Mutations in a Minibinder Against a PLAT Domain-Containing Protein

The target is a PLAT domain-containing protein from Agrocybe pediades.

Target sequence: MNKRALSSTTFPKNTITLGLTIRYPANDSDPDNYHWLIWIVSEDGVNGTCAHATNQTGAFQFEKKVESAGTSRNNLSALIQIGSLGKYSVDDVVPILEKIPMESPAGSEDENIKFSCRIWIREAARVLNKAGIITCSDVNALEKECEGYADANREATELGKGKPLFVVSKFSE

Starting binder sequence: SEEEKEKILKESDKIIRKLMKKIGKILFKNPKLGKIFVGGEGYDSDKVNQKLIDIMKSIREKLEEELEKL

Folding the sequences together gives this model.
């Protein structure tokens, strides 16, 4: 058995987390140091539903897939728990996320910022909060918190030395 | 000495991170090269960066292995 894949990586079950994977931005029009995604950790604490906005095929689109949470992506620097499923299921949450437009939300503070996975995540937090699935009134504080944790573990992640840092958010539940 | 080996490894880590940043930027600017690099059907920056980390980890491990021979 692969020691990294099995012996060291279980997470609190039935949680909603944000994952930050390392990026190396090459231009000012796409400056983000992280790719942002949602991981909904399953009952087994090992698998999770990954949901994010991705442009791997050109235009941004919603992607959902089941992966081993925290171990399927060795470039994952941090997982930050932002809530628990509670009475909701993955099938309750995913359709809500899938409806988020692949554009910067009009009428929000993000309206004039170029759309990215980060902007999508900020809107996802707002939408999940409005739906009562999480309680997060300050997405700016949440974003800053998540980046701080990912930054703290970035060197270890780049060098292949560690596991993603797992923490519970102070700004979302 | 173990102290000298540790210094070499620490300097190597700094060089590795600098190299990762440079190669990562090149592959990000050139999605066709990124696609070839990971052997996939479509460009996926996460897969590119994951493979880059695996390569750099292997380089670091090989260096450490060779230093243990001294």
């Amino acid at each position: 058995m692969n020691k990294r894949a099995l012996s060291s990586t279980t997470f609190p079950k039935n949680t909603i987390t944000l994952g930050l994977t390392i990026r190396y931005p090459a231009n000012d029009s796409d400056p983000d140091n992280y790719h942002w995604l949602i991981w909904i950790v399953s009952e087994d604490g090992v698998n999770g539903t990954c949901a994010h906005a991705t442009n791997q095929t050109g235009a941004f689109q919603f992607e959902k897939k089941v992966e081993s949470a925290g171990t399927s992506r060795n470039n994952l620097s941090a997982l930050i728990q932002i809530g628990s499923l509670g009475k909701y299921s993955v099938d309750d949450v995913v359709p809500i996320l899938e409806k988020i437009p692949m554009e910067s939300p009009a009428g929000s503070e993000d309206e004039n910022i170029k759309f990215s996975c980060r902007i999508w995540i900020r809107e996802a937090a707002r939408v999940l909060n409005k739906a009562g699935i999480i309680t997060c009134s300050d997405v700016n504080a949440l974003e800053k918190e998540c980046e701080g944790y990912a930054d703290a573990n970035r060197e270890a992640t780049e060098l292949g030395k560690g596991k993603p840092l797992f923490v519970v958010s102070k700004f979302s539940e | 000495s173990e102290e000298e080996k540790e210094k070499i490894l620490k300097e190597s880590d700094k060089i590795i991170r600098k190299l990762m940043k440079k190669i990562g930027k090149i592959l990000f600017k050139n999605p066709k090269l990124g696609k070839i690099f990971v052997g996939g059907e479509g460009y996926d920056s996460d897969k590119v960066n994951q493979k880059l980390i695996d390569i750099m980890k292997s380089i670091r491990e090989k260096l450490e292995e060779e230093l243990e021979k001294l």

Every structure and every outcome below is computed by a model; none has been measured in an experiment.

1. Binder residue Asp46, on the third helix, hydrogen-bonds to the target's Thr21 and Asn75 and forms a salt bridge with its Arg73. What is the verdict on D46Y, judged against the starting design as the baseline? Prediction: Unfavourable, with weaker binding. Tyr46 lies against the target's Thr21, His35, His52 and Arg73 and hydrogen-bonds to His35, while the binder's Lys25 loses its contacts with Tyr24, Pro25 and Ala26. A likely reason is that tyrosine has no negative charge to pair with Arg73. The baseline stays as it was, since a design replaces it only when predicted to bind better.

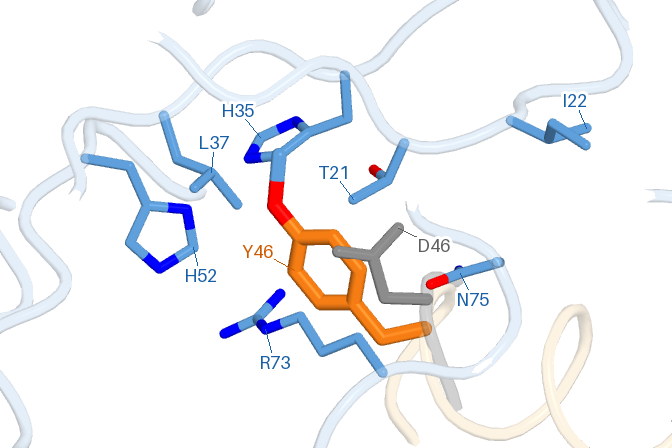
Close-up of D46Y, with the old side chain in gray, the new one in orange and target residues, including Thr21, His35 and Arg73, in blue. In every panel, a dashed line is a polar contact in that particular model; the description keeps to bonds found in a majority of the models.

2. Phe28, on the binder's first helix, touches the target's Arg23, Ala26 and Asp30. Asp44, in a loop, only grazes Gln56, and Gln50, on the third helix, rests on Arg73, Asn74 and Asn75, its backbone hydrogen-bonded to Asn74. Is F28Y + D44Q + Q50D an upgrade over the baseline? Prediction: No, it's a downgrade. Yet the contacts look no poorer: Tyr28 hydrogen-bonds to the target's Arg23 and Asp30, Gln44 settles against Gln56, and the Asp50 side chain hydrogen-bonds to the backbone of Asn74 and Asn75. Only Lys25's contact with Tyr24 goes. The contacts don't explain the result, and the three mutations can't be told apart.

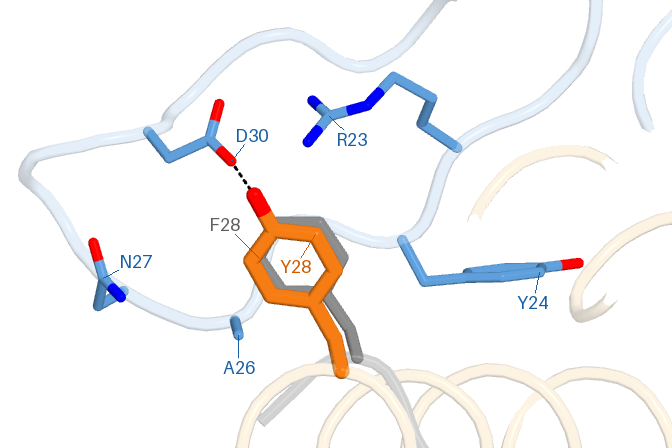
Close-up of F28Y, drawn with the target's Arg23, Tyr24, Ala26, Asn27 and Asp30.

3. The baseline's Asp46 still pairs with the target's Arg73 and hydrogen-bonds to Thr21 and Asn75. Describe the binding consequence of D46R. Prediction: Decline. Arg46 finds a new salt bridge with the target's Glu63 and a hydrogen bond to His52, but it also sits near Lys65 and Arg73, which carry the same charge. That repulsion probably counts against it. Nearby, Lys25 gives up its contacts with Tyr24, Pro25 and Ala26 for a salt bridge with the target's Asp28.

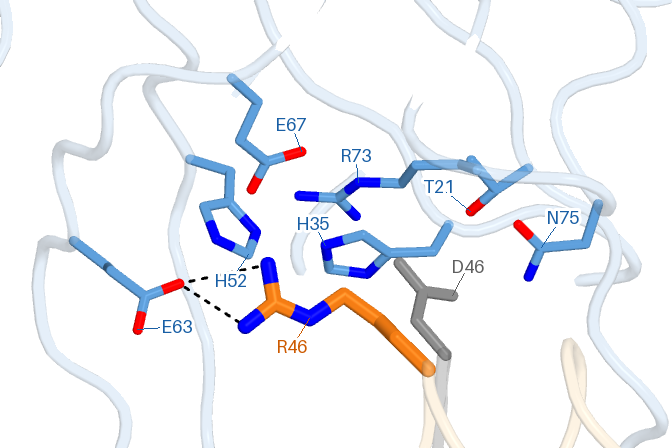
Close-up of D46R, drawn with target residues that include His52, Glu63 and Arg73.

4. Lys25, on the first helix, lies along the target's Tyr24, Pro25 and Ala26. The Asn49 side chain, on the third helix, hydrogen-bonds to the backbone of Ile22 and touches Tyr24, and Gln50 covers Arg73, Asn74 and Asn75. Good or bad for binding: K25F + N49F + Q50N? Prediction: Bad, and by a large margin. Phe25 merely brushes Ala26, Phe49 keeps Tyr24 but loses the hydrogen bond to Ile22, and Asn50 reaches only Asn74. One plausible factor is that phenylalanine's side chain cannot hydrogen-bond, though the design doesn't show which mutation costs most.

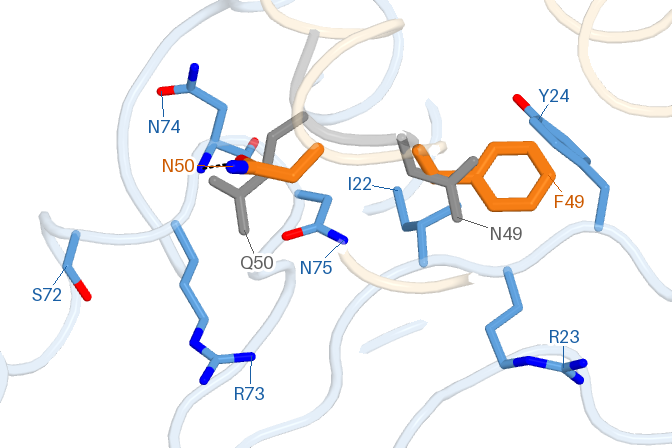
Close-up of N49F and Q50N, drawn with target residues that include Ile22, Tyr24, Arg73 and Asn74.

5. In the baseline, Lys25 touches the target's Tyr24, Pro25 and Ala26, Asp44 grazes Gln56, and Asp46 holds Arg73, Thr21 and Asn75. In terms of binding, is K25I + D44N + D46Y an improvement or a regression? Prediction: A regression. Ile25 keeps only Ala26, Asn44 gains a firmer contact with Gln56, and Tyr46 lies against Arg73 alone. As with D46Y by itself, the missing negative charge opposite Arg73 may contribute; the shares of the other two mutations are unknown.

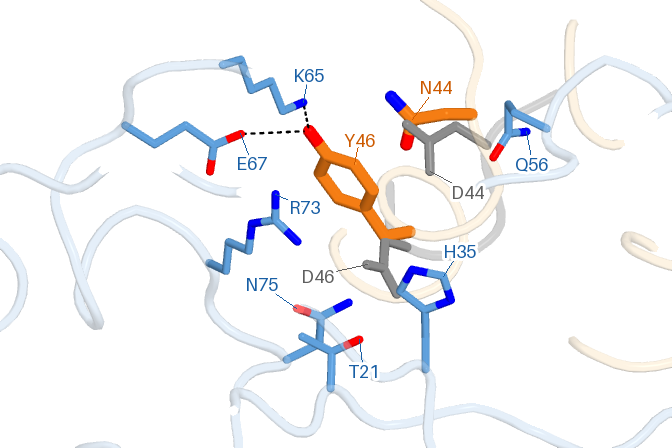
Close-up of D44N and D46Y, drawn with target residues that include Thr21, Gln56, Arg73 and Asn75.

6. Phe28 of the binder rests against the target's Arg23, Ala26 and Asp30. What is the verdict on F28M? Prediction: Favourable; binding improves. Met28 touches only Ala26, and Lys25 loses Tyr24 and Pro25, so the contacts alone don't explain the gain. Perhaps a flexible, unbranched side chain fits this spot more easily than a rigid ring. F28M is carried forward into the baseline.

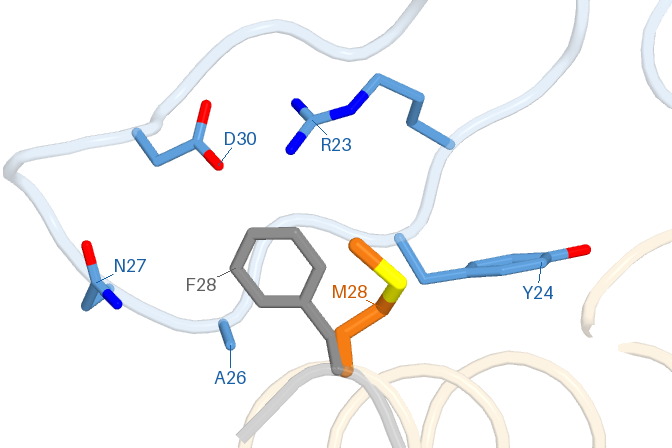
Close-up of F28M, drawn with the target's Arg23, Tyr24, Ala26, Asn27 and Asp30.

7. Asp13, on the first helix, touches the target's Leu159 and forms a salt bridge with Lys161. Tyr43, in a loop, grazes Gln56. Gln50 lies over Arg73, Asn74 and Asn75, with its side chain hydrogen-bonded to Asn75 and its backbone to Asn74. Is D13I + Y43L + Q50M an upgrade over the baseline? Prediction: No, it's a sideways move. Ile13 keeps Leu159 but loses the salt bridge, Leu43 forms a backbone-to-backbone hydrogen bond with Gln56, and Met50 keeps everything except the side-chain hydrogen bond. The binder's Arg60 gains contacts with the target's Leu159 and Lys161, which may offset what is lost. The baseline is unchanged.

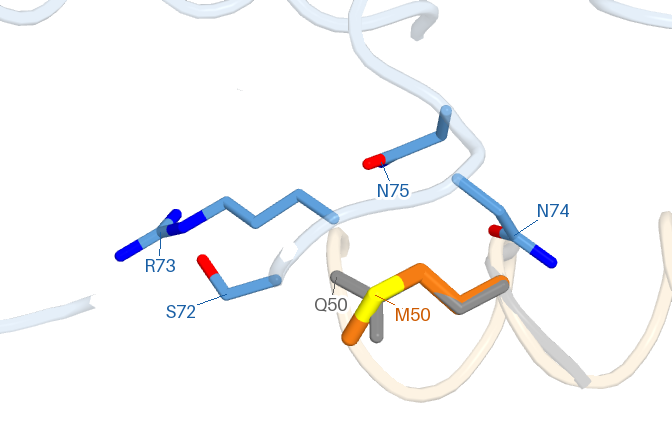
Close-up of Q50M, drawn with the target's Ser72, Arg73, Asn74 and Asn75.

8. Gly42, in a binder loop, has no lasting contact with the target. Describe the binding consequence of G42E. Prediction: None. Glu42 finds no lasting contact either, which fits a position that seems to lie outside the working interface. The baseline stays without it.

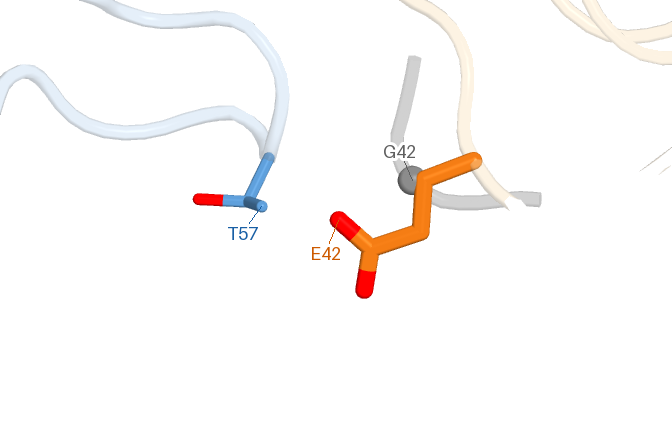
Close-up of G42E, drawn with the target's Thr57.

9. The same G42E now comes with two partners on the third helix. The Asn49 side chain hydrogen-bonds to the backbone of the target's Ile22 and touches Tyr24, and Lys57 rests on Gly160. Good or bad for binding: G42E + N49S + K57R? Prediction: Good. Ser49 keeps both of Asn49's contacts. Arg57 reaches further, its side chain hydrogen-bonding to the backbone of Asn74 and Thr157 while covering Leu159 and Gly160. Since G42E alone changes nothing, the gain probably comes from the other two, and arginine's longer reach is a plausible source, but the pair is never separated. All three mutations join F28M in the baseline.

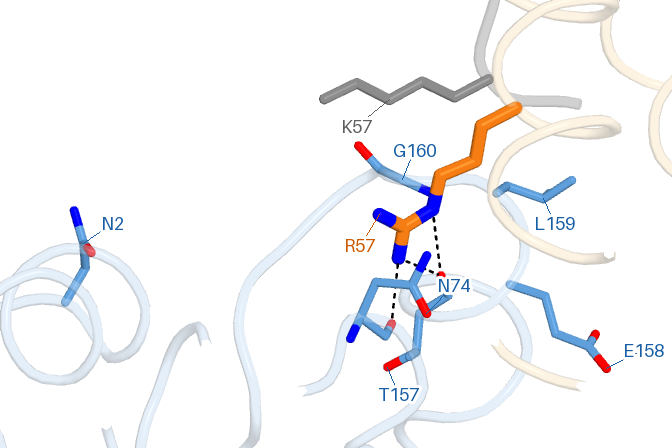
Close-up of K57R, drawn with target residues that include Asn74, Thr157, Leu159 and Gly160.

10. Asp13 of the binder touches the target's Leu159 and pairs with the positive charge of Lys161. In terms of binding, is D13L an improvement or a regression? Prediction: A regression, and a large one. The model finds no placement for this design that it trusts, so there are no new contacts to read. Losing the charge opposite Lys161 may matter, but that can't be the whole story: D13I also gave it up, in company and on an earlier baseline, and held level.

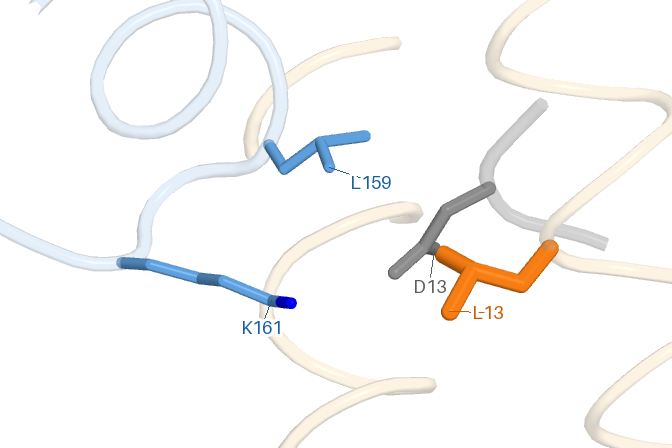
Close-up of D13L, with the variant laid onto the earlier design's pose and the target's Leu159 and Lys161 drawn.

11. Tyr43 grazes the target's Gln56. Ile53, on the third helix, rests on Ile22, Asn74 and Asn75, and Arg60, further along, touches Leu159 while sitting near the like-charged Lys161. What is the verdict on Y43R + I53H + R60S? Prediction: Strongly unfavourable, with much weaker binding. Arg43 and Ser60 have no lasting contact with the target, and His53 shifts to Ile22, Tyr24, Asn75 and Glu158. Serine is probably too short to replace arginine at position 60, but the three effects can't be separated.

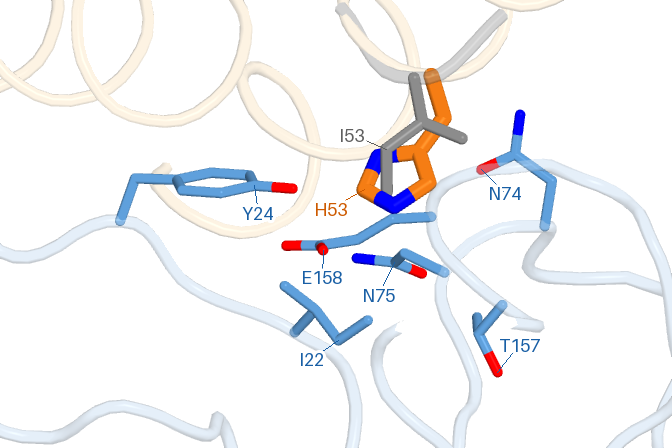
Close-up of I53H, drawn with target residues that include Ile22, Tyr24, Asn75 and Glu158.

12. Lys29, on the first helix, lies against the target's Ala26. Is K29Y an upgrade over the baseline? Prediction: No, it's a downgrade. Tyr29 just skims Ala26 and Asn27, and the binder's Met20 loses both Tyr24 and Glu158. A bulky aromatic ring may simply sit poorly beside so small a residue as Ala26.

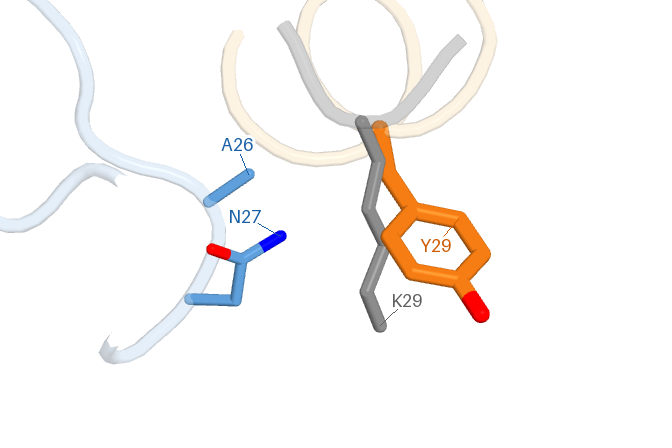
Close-up of K29Y, drawn with the target's Ala26 and Asn27.

13. Arg17, on the first helix, forms salt bridges with the target's Glu155 and Glu158 and rests on Leu159, despite having Arg154 nearby. The Ser49 side chain hydrogen-bonds to the backbone of Ile22 and touches Tyr24, and Asp54 grazes Asn74. Describe the binding consequence of R17N + S49E + D54S. Prediction: Decline, and a steep one. Asn17 barely reaches Glu158, Glu49 moves to Arg23 and Tyr24, and Ser54 does no more than Asp54 did. Asparagine has no charge to offer the two glutamates, which is a likely part of the loss, though not an isolated one.

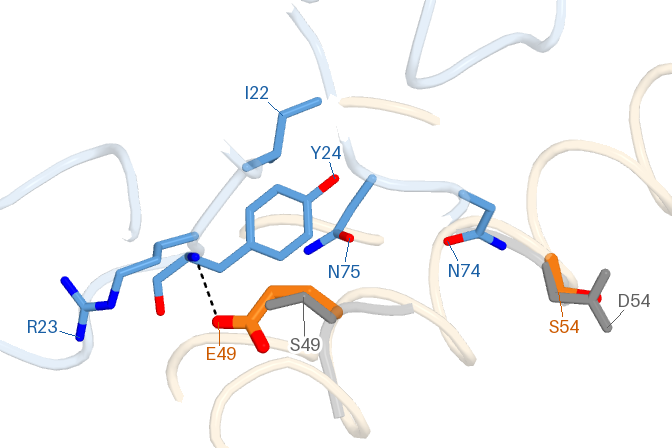
Close-up of S49E and D54S, drawn with the target's Ile22, Arg23, Tyr24, Asn74 and Asn75.

14. Three neighbours on the third helix change together. Asp46 holds the target's Arg73, Thr21 and Asn75; Gln50 covers Arg73, Asn74 and Asn75; Ile53 rests on Ile22, Asn74 and Asn75. Good or bad for binding: D46L + Q50Y + I53N? Prediction: Bad, by a wide margin. The model reaches no dependable placement, so the new contacts are unknown. Leucine can neither pair with Arg73 nor hydrogen-bond through its side chain, which may be one cause among several.

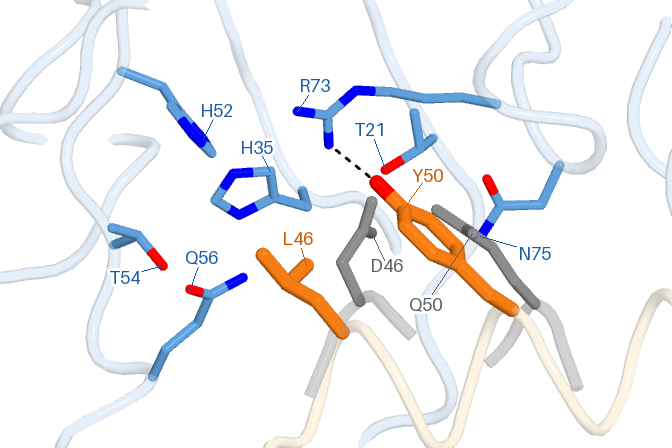
Close-up of D46L and Q50Y, drawn with target residues that include Thr21, His35, Arg73 and Asn75.

15. Met28 rests on the target's Ala26, Asp44 hydrogen-bonds to Gln56, and the Ser49 side chain hydrogen-bonds to the backbone of Ile22 while touching Tyr24. In terms of binding, is M28I + D44V + S49F an improvement or a regression? Prediction: A regression, again large. Ile28 scarcely meets Ala26, Val44 touches Gln56 without a hydrogen bond, and Phe49 covers Arg23 and Tyr24 but drops Ile22. Swapping two hydrogen-bonding side chains for purely hydrophobic ones probably hurts, but the blame can't be divided here.

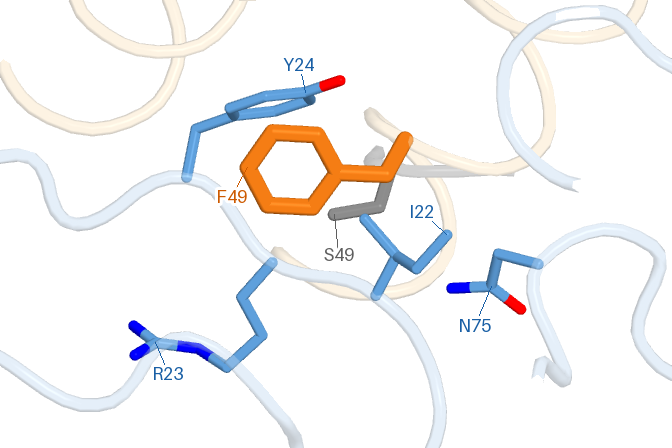
Close-up of S49F, drawn with the target's Ile22, Arg23, Tyr24 and Asn75.

16. One of those mutations now stands alone, with Met28 again resting on the target's Ala26. What is the verdict on M28I? Prediction: Unfavourable, with weaker binding. Ile28 still touches Ala26, and the binder's Asp54 even gains a hydrogen bond to Asn74, so the contacts don't account for the loss. Isoleucine's stiffer, branched side chain may fit less well than methionine's.

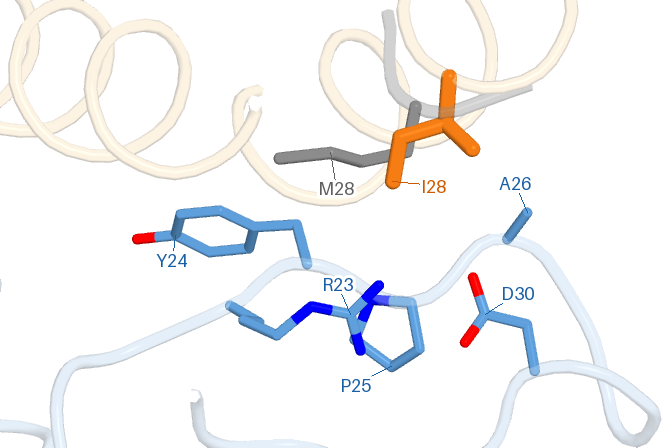
Close-up of M28I, drawn with target residues that include Arg23, Tyr24 and Ala26.

17. Met20, on the first helix, touches the target's Tyr24 and Glu158, while Met28 rests on Ala26 and Asp44 hydrogen-bonds to Gln56. Is M20F + M28I + D44V an upgrade over the baseline? Prediction: No, it's a downgrade. Phe20 grazes Tyr24 and loses Glu158, Ile28 stays on Ala26, and Val44 keeps Gln56 without the hydrogen bond. M28I is unfavourable by itself, so it may account for some of the loss; what the other two add is unclear.

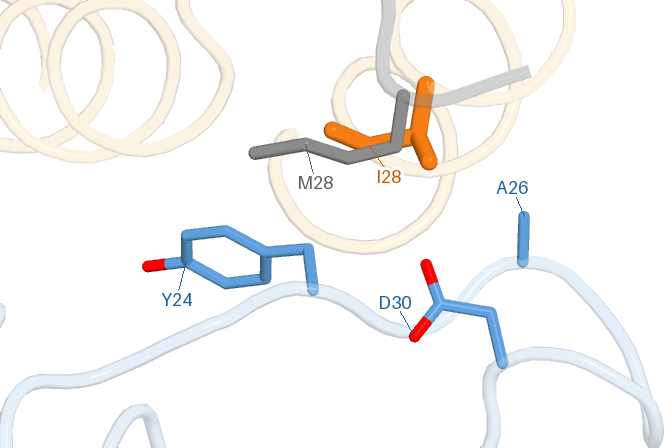
Close-up of M28I within the triple mutant, drawn with the target's Tyr24, Ala26 and Asp30.

18. On the third helix, Ser45 has no lasting target contact, Leu52 touches the target's Tyr24, and Ile53 rests on Ile22, Asn74 and Asn75. Describe the binding consequence of S45N + L52A + I53L. Prediction: Decline, and a severe one. Asn45 gains a hydrogen bond to Arg23, and Leu53 trades Ile22 for Tyr24 and Glu158, but Ala52 touches nothing. Alanine is probably too short to reach Tyr24, though the design doesn't isolate that effect.

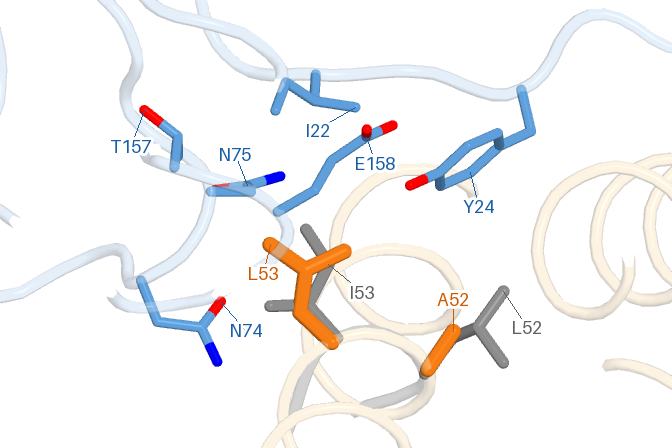
Close-up of L52A and I53L, drawn with target residues that include Ile22, Tyr24, Asn74 and Glu158.

The best design overall is therefore the starting binder with F28M, G42E, N49S and K57R, predicted to bind far better than the start.

Final binder sequence: SEEEKEKILKESDKIIRKLMKKIGKILMKNPKLGKIFVGGEEYDSDKVSQKLIDIMRSIREKLEEELEKL

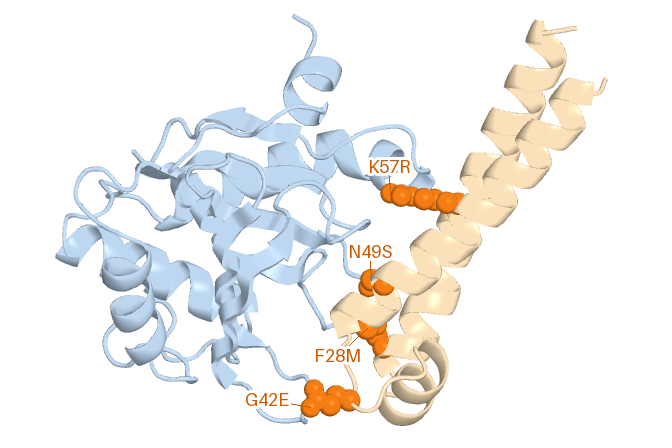
The whole final complex, with the target in pale blue, the binder in pale orange and the side chains that differ from the start as orange spheres.

What does this target want from a binder? The predictions favor two helices whose side chains match the local charge. Position 46 should stay aspartate, facing the target's Arg73, Thr21 and Asn75; tyrosine and arginine each lose there on their own. Arg17 suits Glu155 and Glu158, though its replacement was tried only in company. Asp13 suits Lys161, and leucine there is costly, but isoleucine held level within a triple mutant, so the need for a charge is not settled.

Beside Ala26, position 28 favors flexible methionine over phenylalanine or isoleucine, and position 29 favors lysine over tyrosine. Position 49 appears to want a small polar residue that can reach the backbone of Ile22; phenylalanine and glutamate appear only in designs that fall far behind. Arginine at 57 looks useful for its reach to Asn74 and Thr157, although its share of the gain was never separated from that of Ser49.

Leu52 and Ile53 are best left as hydrophobic contacts, since every design that alters them is predicted to be much weaker, always with other changes present. Gln50 tolerates methionine in one combination, while its other replacements appear only in losing ones. Position 42 seems free to vary. Above all, the predictions advise against removing the negative charge at 46, placing bulky aromatics at 29 or 49, and judging a mutation by its number of contacts alone.